# Fitting a minibinder to the face of a four-helix bundle

A helical surface that mixes oily patches with charged side chains poses a chemical problem: a binder must cover the nonpolar atoms without stranding polar groups away from water. The target here, a four-helix bundle protein from the Patescibacteria group, presented such a surface to a 63-residue minibinder. All structures and outcomes below come from computation, with no affinity measured.

Target sequence: MLSKITSFKDLEIWQEAHGLVLEIYRITKSFPVEEIYGLTSQIRRSAVSVAACIVEGHSRNTTKEFIKFLFDARGSCAETKYHLLLSKDLGYISFEEFENLNNRYEILGKRINSLINSLEKNSN

Starting binder: DNEILESLRKLLIKAGELGAVSEADAEELFSKYESGSLSFTEVMKEFQDLSEKKMAEEAAANQ

Predicted structure:
Amino acid sequence: MLSKITSFKDLEIWQEAHGLVLEIYRITKSFPVEEIYGLTSQIRRSAVSVAACIVEGHSRNTTKEFIKFLFDARGSCAETKYHLLLSKDLGYISFEEFENLNNRYEILGKRINSLINSLEKNSN
Amino acid sequence: DNEILESLRKLLIKAGELGAVSEADAEELFSKYESGSLSFTEVMKEFQDLSEKKMAEEAAANQ
């Protein structure tokens, strides 16, 4: 049996979540200063939470604990998508920026959900 | 964990290049993670706090 690193789905999901943090930081740099502790802070926090929950869950000793953190990551993914939508509706990001990042979070959420389903099936 | 370490290093370097945090702060955060002083989650929380402080300072300077 290979090490934790051979869980390629876990690594790819985390790498995408991590890369998305950089993109969120890039697009929010130009948000209005009034949002520093509002939307800017909230979207950055939720984006970081996706990556952090995956790492935290991956480091746990049991599949049950891993699944728990993956549920949290999925929730943070949905929260980030809401913040992206709000950012577009307020005119802070373009429709093109919104579509690109929203689609990436949509795919990431589906991958997290697929991993949860796989882990739950193995724990029957 | 070398992969997590390397990915964090790349993120912090890129964040410094983007101006989200100072390059000095990015180097200090990486050192704290590498030495075990901070967990990944703690590093990312401190990273966000530093970035918010920098952004607020820049906003004040641009009045």

In the starting model, the binder's first helix lay along target W14, H18 and L22. Its third helix ran from target V55, past R44 and R45, to I36 and V33. Each variant was built on the current lead, initially this starting design, and compared with it. Replacements always refer to the binder.

## 1. I4V and E52D

For I4V with E52D, predicted binding to the target was lower. In the lead, I4 on the first helix rested against target W14, while E52 on the third touched target Y37 and hydrogen-bonded to target S41. Both replacements removed one carbon and may have left those partners out of reach, but the variant could not be placed reliably enough to tell.

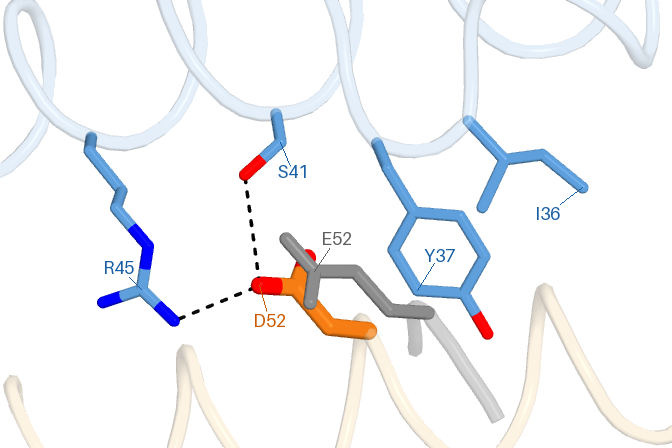
E52D near target Y37, S41 and R45, with the old side chain gray, the new one orange and target residues blue. Each close-up shows one of several predicted models, with close polar atoms joined by dashes; a bond that most other predictions lack is treated as absent in the text.

## 2. E52L and M55F

Modelled binding with E52L and M55F worsened sharply, and no dependable binding arrangement emerged. Leucine could not supply the hydrogen bond from E52 to target S41. One turn along the helix, a rigid ring replaced the flexible M55, which had fitted against target I36 and T40. Either change could have been responsible.

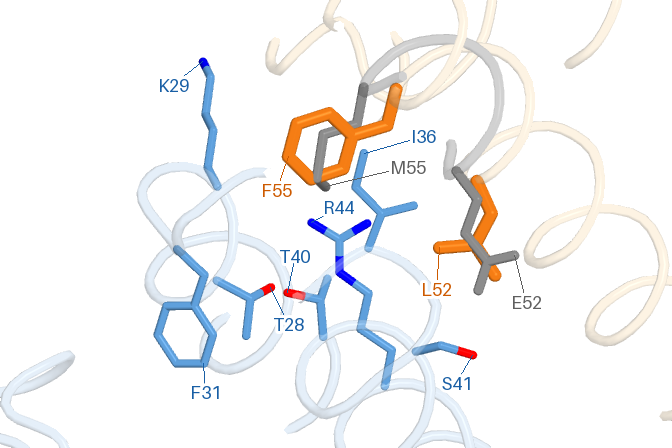
M55F and E52L near target I36, T40, S41 and R44.

## 3. A15M and Q48L

Predicted engagement of the target by the A15M, Q48L variant intensified greatly. On the first helix, A15 had only grazed target L22, whereas methionine reached target V21, L22 and Y25. On the third, Q48 gave up a hydrogen bond to the backbone of target S41, but leucine kept the packing against target R44 and R45 and added V48. Arginine's hydrocarbon stem makes a reasonable partner for leucine.

Binder A20 also met target Y25, and binder D49 formed a salt bridge with target R45, although binder K14 came near the like-charged target R26. Greater nonpolar burial plausibly explained the gain, and the pair was carried forward as the current lead.

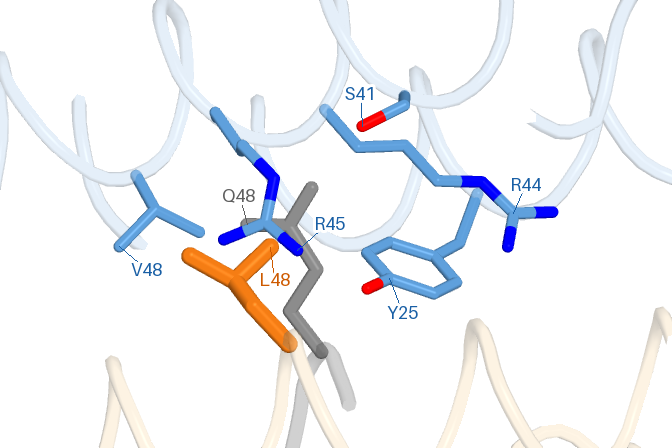
Q48L among target R44, R45 and V48.

## 4. L18F and L48I

The expected effect of L18F and L48I on affinity was strongly detrimental. Late in the first helix, L18 had made a backbone hydrogen bond with target K29; phenylalanine leaned on target R26 instead. Isoleucine at 48 kept target R45 and V48 but lost R44, perhaps because it branches closer to the backbone than leucine. Binder S51 also lost its hydrogen bond and packing with target Y25.

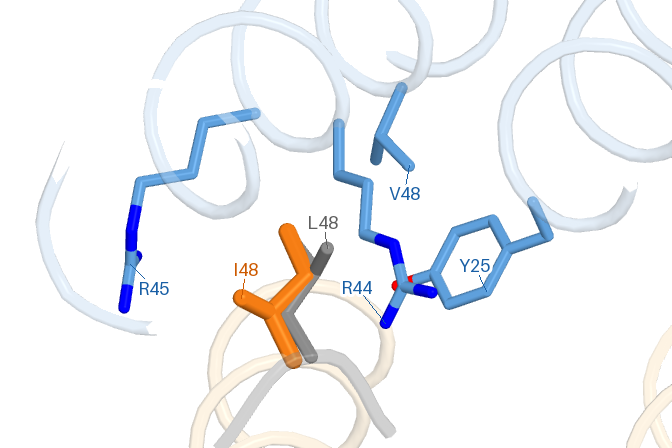
L48I beside target R44, R45 and V48.

## 5. L18S and F40R

The model's verdict on L18S with F40R was severely impaired binding, with no trustworthy placement on the target. F40, early in the third helix, had nestled against target W14, A52 and V55, a nonpolar patch probably ill suited to arginine's charge. Serine also removed most of the side chain at 18, beside target K29.

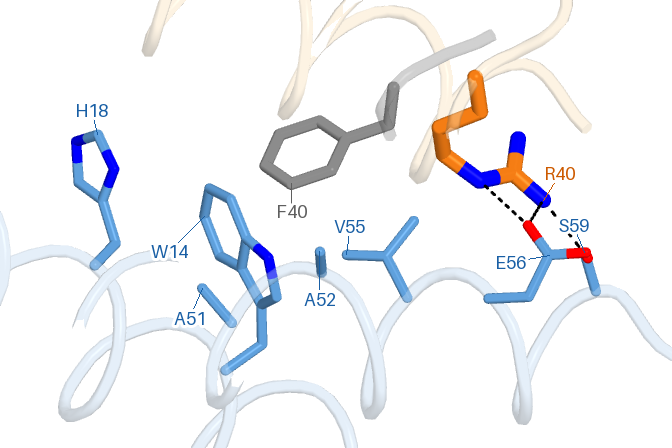
F40R near target W14, H18, A52 and V55.

## 6. S7K and M44K

What S7K and M44K produced was much weaker predicted binding. On the first helix, lysine 7 still touched target W14 but lacked the backbone hydrogen bond between S7 and target H18. On the third, lysine 44 kept methionine's contact with target V48 and added A52, probably a costly setting for a charge. Binder E3, I4 and M15 lost contact with target L11, W14 and V21, respectively.

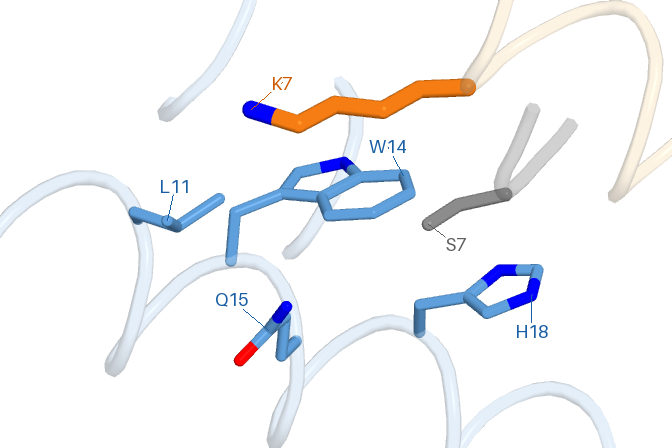
S7K near target W14, Q15 and H18.

## 7. L8Y and M55D

For L8Y with M55D, computed binding was lower. L8 on the first helix had just brushed target H18, while tyrosine reached target W14 and V55. Aspartate 55 kept target I36, lost T40 and formed a salt bridge with target R44. These new contacts apparently did not offset the losses, which included the hold of binder E3, I4 and S7 on target L11, W14 and H18.

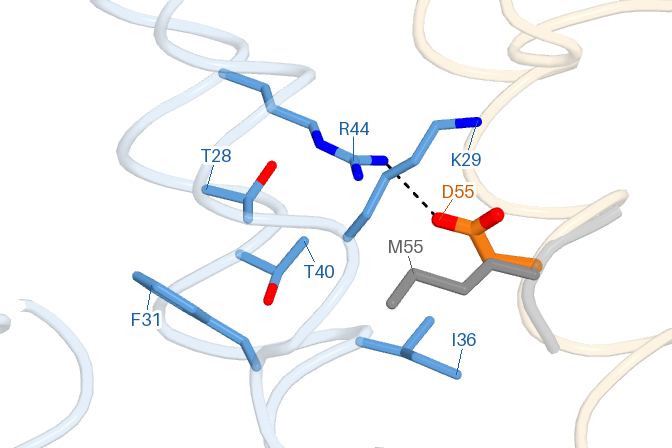
M55D near target I36, T40 and R44.

## 8. A20W and E52K

Predicted binding with A20W and E52K worsened greatly, and the binder's position became uncertain. A20, in the loop after the first helix, had sat against target Y25, where tryptophan may have been too bulky. E52 formed a salt bridge with target R45 in the lead, so lysine would be expected to turn attraction into repulsion.

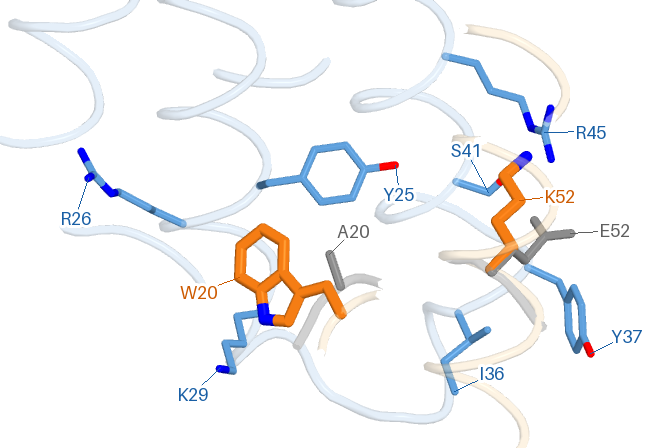
A20W and E52K, overlaid on the lead's pose, near target Y25, Y37, S41 and R45.

## 9. S7A and F40L

Modelled engagement by the S7A, F40L variant waned markedly. Alanine 7 stayed against target W14, but the backbone hydrogen bond with target H18 disappeared. Leucine 40 kept only target V55, giving up W14 and A52, which suggested that nonpolar character alone could not replace a broad ring. Binder I4 and K14 also slipped off target W14 and L22.

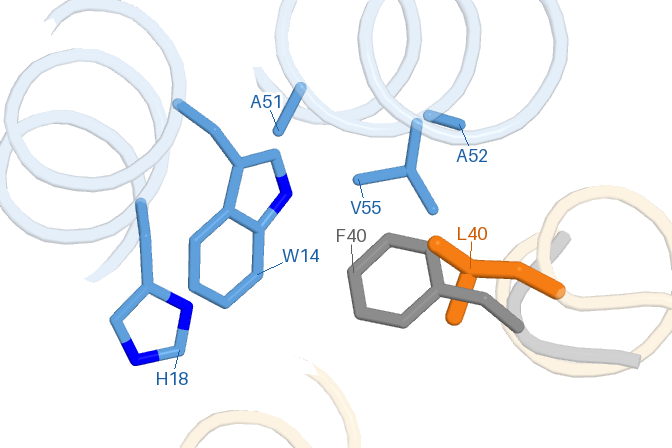
F40L beside target W14, A52 and V55.

## 10. E52L and A59Y

The predicted effect of E52L and A59Y on affinity was very unfavorable. Leucine 52 touched target I36 and S41 but surrendered the packing on Y37, the hydrogen bond to S41 and the salt bridge to R45. Binder D49 lost its bridge to that arginine too, probably compounding the damage. Late in the third helix, tyrosine 59 merely touched target V33, as alanine had.

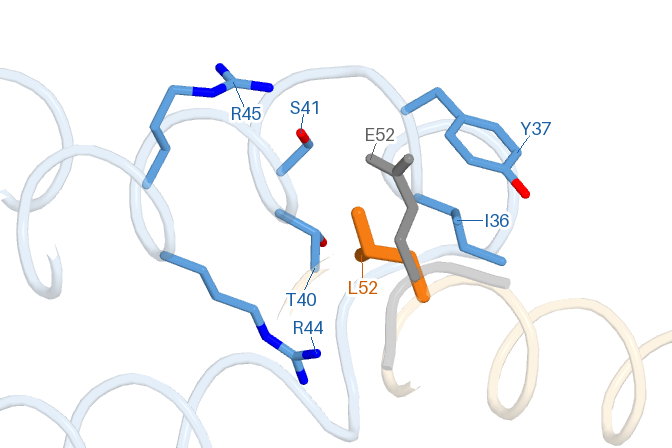
E52L near target I36, Y37, S41 and R45.

## 11. G16V and S39T

For G16V with S39T, the model indicated improved binding. Neither position 16, in the first helix, nor 39, in the loop before the third, touched the target consistently before or after. The contacts therefore did not explain the gain, though a subtle effect on the binder's own fold was possible. Both replacements entered the current lead.

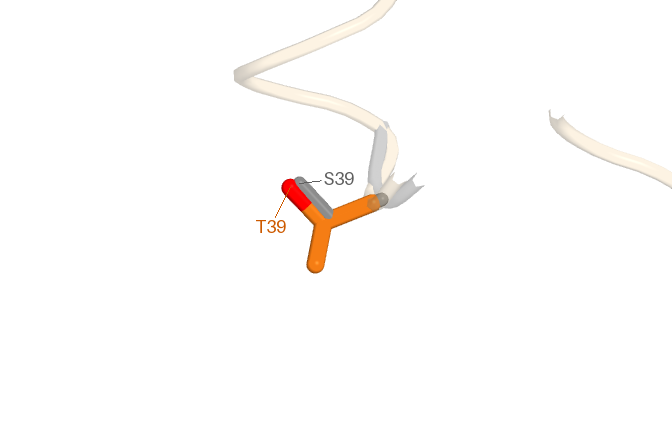
S39T, with no target residue close enough to be drawn.

## 12. F40M and M55K

F40M and M55K produced far weaker expected binding. Methionine 40 kept target A52 and V55 and gained a backbone hydrogen bond with target E56, but left the aromatic target residues W14 and H18. Lysine 55 retained target I36 and T40 and hydrogen-bonded to the backbone of target K29, yet brought positive charge close to target R44. Lost ring packing and repulsion may both have contributed.

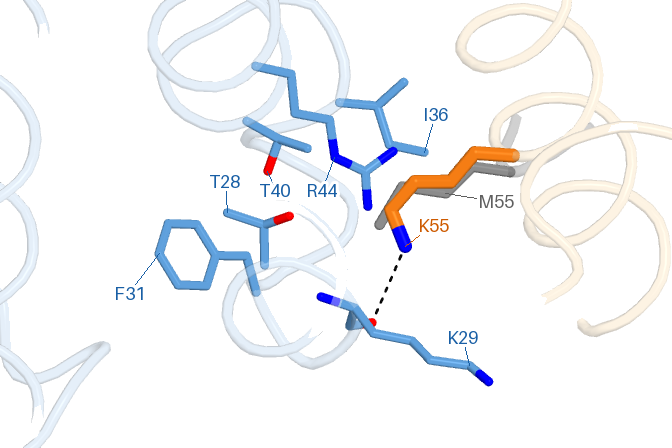
M55K near target K29, I36, T40 and R44.

## 13. F40A and D49E

For F40A with D49E, predicted binding was much lower. Alanine retained only target V55, presumably leaving a gap where the ring had met target W14, H18 and A52. Midway along the third helix, glutamate preserved the charge of D49 but not its salt bridge with target R45. An acid's geometry could thus matter as well as its charge.

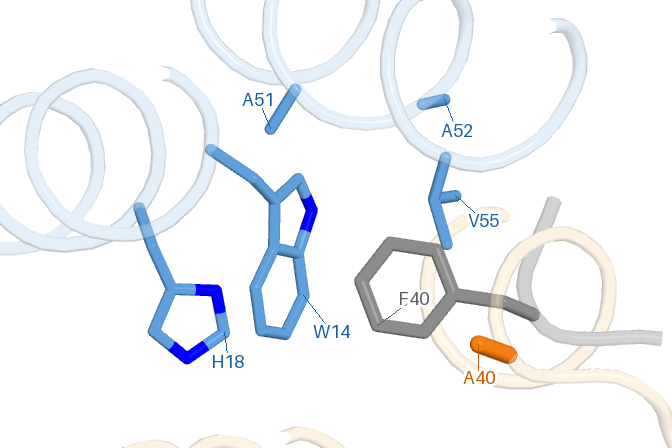
F40A near target W14, H18, A52 and V55.

## 14. S51Q and A59W

Computed binding with S51Q and A59W worsened substantially. On the third helix, glutamine 51 still lay against target Y25 but switched its hydrogen bond from that tyrosine to target R44. Tryptophan 59 added target I36 to the existing V33 contact. Far away, binder I4, S7 and L11 lost contacts with target W14, H18 and L22, suggesting that the larger side chains had shifted the whole binder.

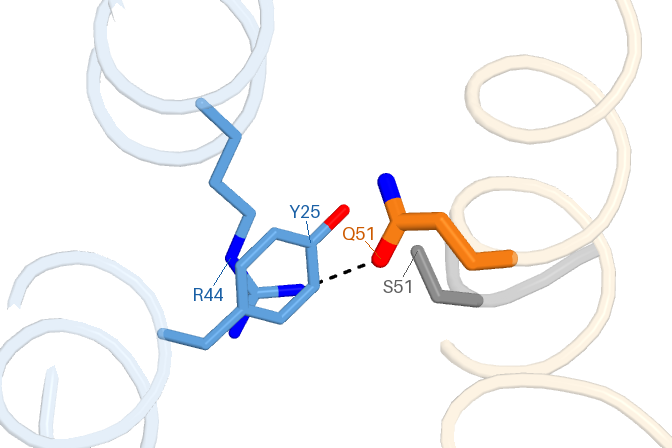
S51Q beside target Y25 and R44.

## 15. L11I and L48Q

Predicted engagement by the L11I, L48Q variant fell steeply. On the first helix, isoleucine 11 kept leucine's partners, target H18 and L22, but binder E3, S7 and M15 each lost a contact. The restored glutamine 48 touched target R45 and V48, and exchanged packing on target R44 for a hydrogen bond to its backbone. This was consistent with a preference for leucine at 48, without isolating it.

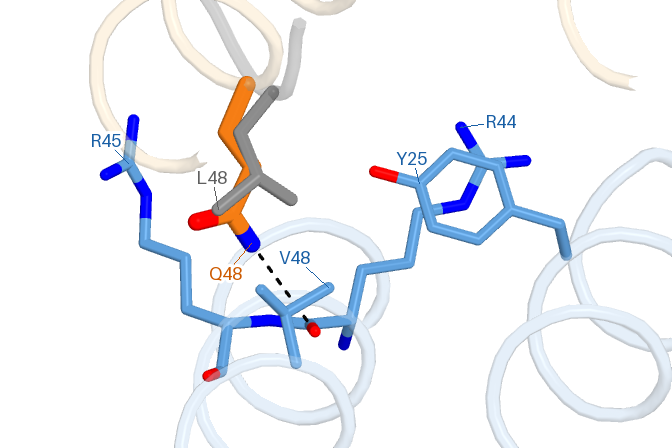
L48Q among target R44, R45 and V48.

## 16. M15L and L48V

The expected effect of M15L and L48V on affinity was heavily detrimental. Leucine 15 touched only target Y25, losing V21 and L22. Valine 48, like isoleucine earlier, kept target R45 and V48 but missed R44. Binder S51 also moved its hydrogen bond from target Y25 to R44. Both replacements stayed nonpolar, so reach and shape were the likely problems.

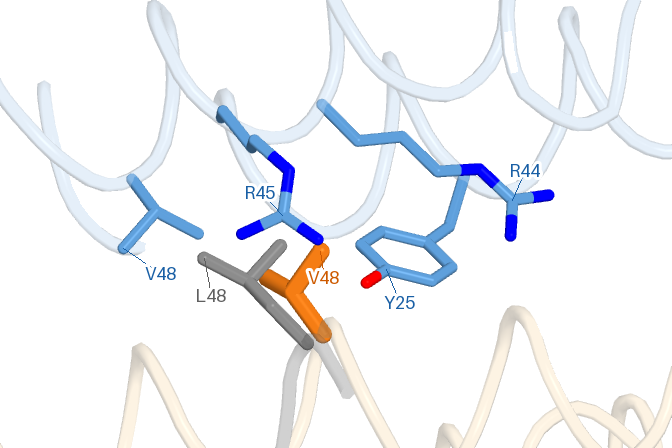
L48V beside target R44, R45 and V48.

## 17. D1S and F40Y

The model pointed to improved binding for D1S with F40Y. Position 1, at the binder's tip, had no lasting target contact in either form. Tyrosine 40 preserved the packing on target W14, H18, A52 and V55, added target A51 and hydrogen-bonded to target H18. Keeping the ring while adding a hydroxyl with a partner was the likelier explanation, although D1S was not tested separately. Both replacements were kept.

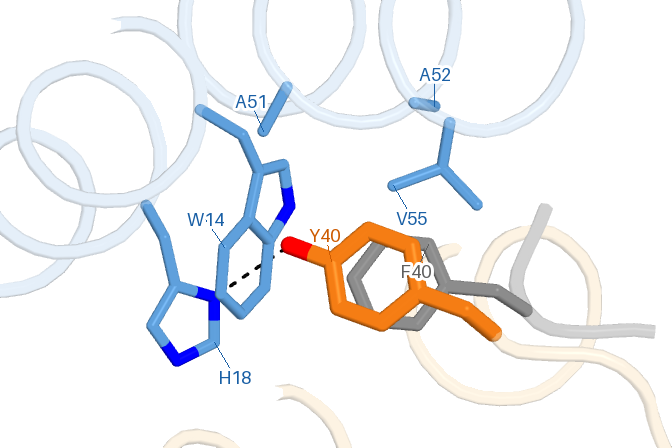
F40Y among target W14, H18, A51, A52 and V55.

## What the predictions favor

Variant 17 was the best design overall, carrying D1S, A15M, G16V, S39T, F40Y and Q48L. Its interface was modelled confidently, and its predicted binding was far better than that of the starting design.

Final binder: SNEILESLRKLLIKMVELGAVSEADAEELFSKYESGSLTYTEVMKEFLDLSEKKMAEEAAANQ

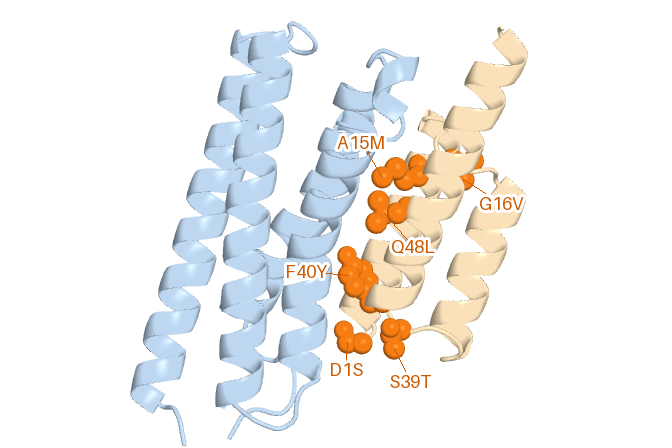
The final complex, with the target pale blue, the binder pale orange and side chains that differ from the start shown as orange spheres.

Because replacements came in pairs, preferences at single positions remain inferences. The predictions favored an aromatic ring at binder position 40, ideally tyrosine, against target W14, H18, A52 and V55. They also favored methionine at 15, spanning target V21, L22 and Y25, and leucine at 48, covering target R44, R45 and V48.

The favored polar contacts were binder D49 and E52 with target R45, E52 with target S41, and S51 with target Y25. The best models also kept binder I4, S7 and L11 seated along target W14, H18 and L22, binder F47 on target Y25, and binder M44 and M55 on target V48 and I36, respectively.

The predictions argued against losing the ring at 40, placing isoleucine or valine at 48, and replacing the glutamate at 52. They also disfavored positive charge at 40, 44, 52 or 55, and bulky aromatics at 20 or 59. A new contact was no guarantee of better predicted binding when established ones were lost with it.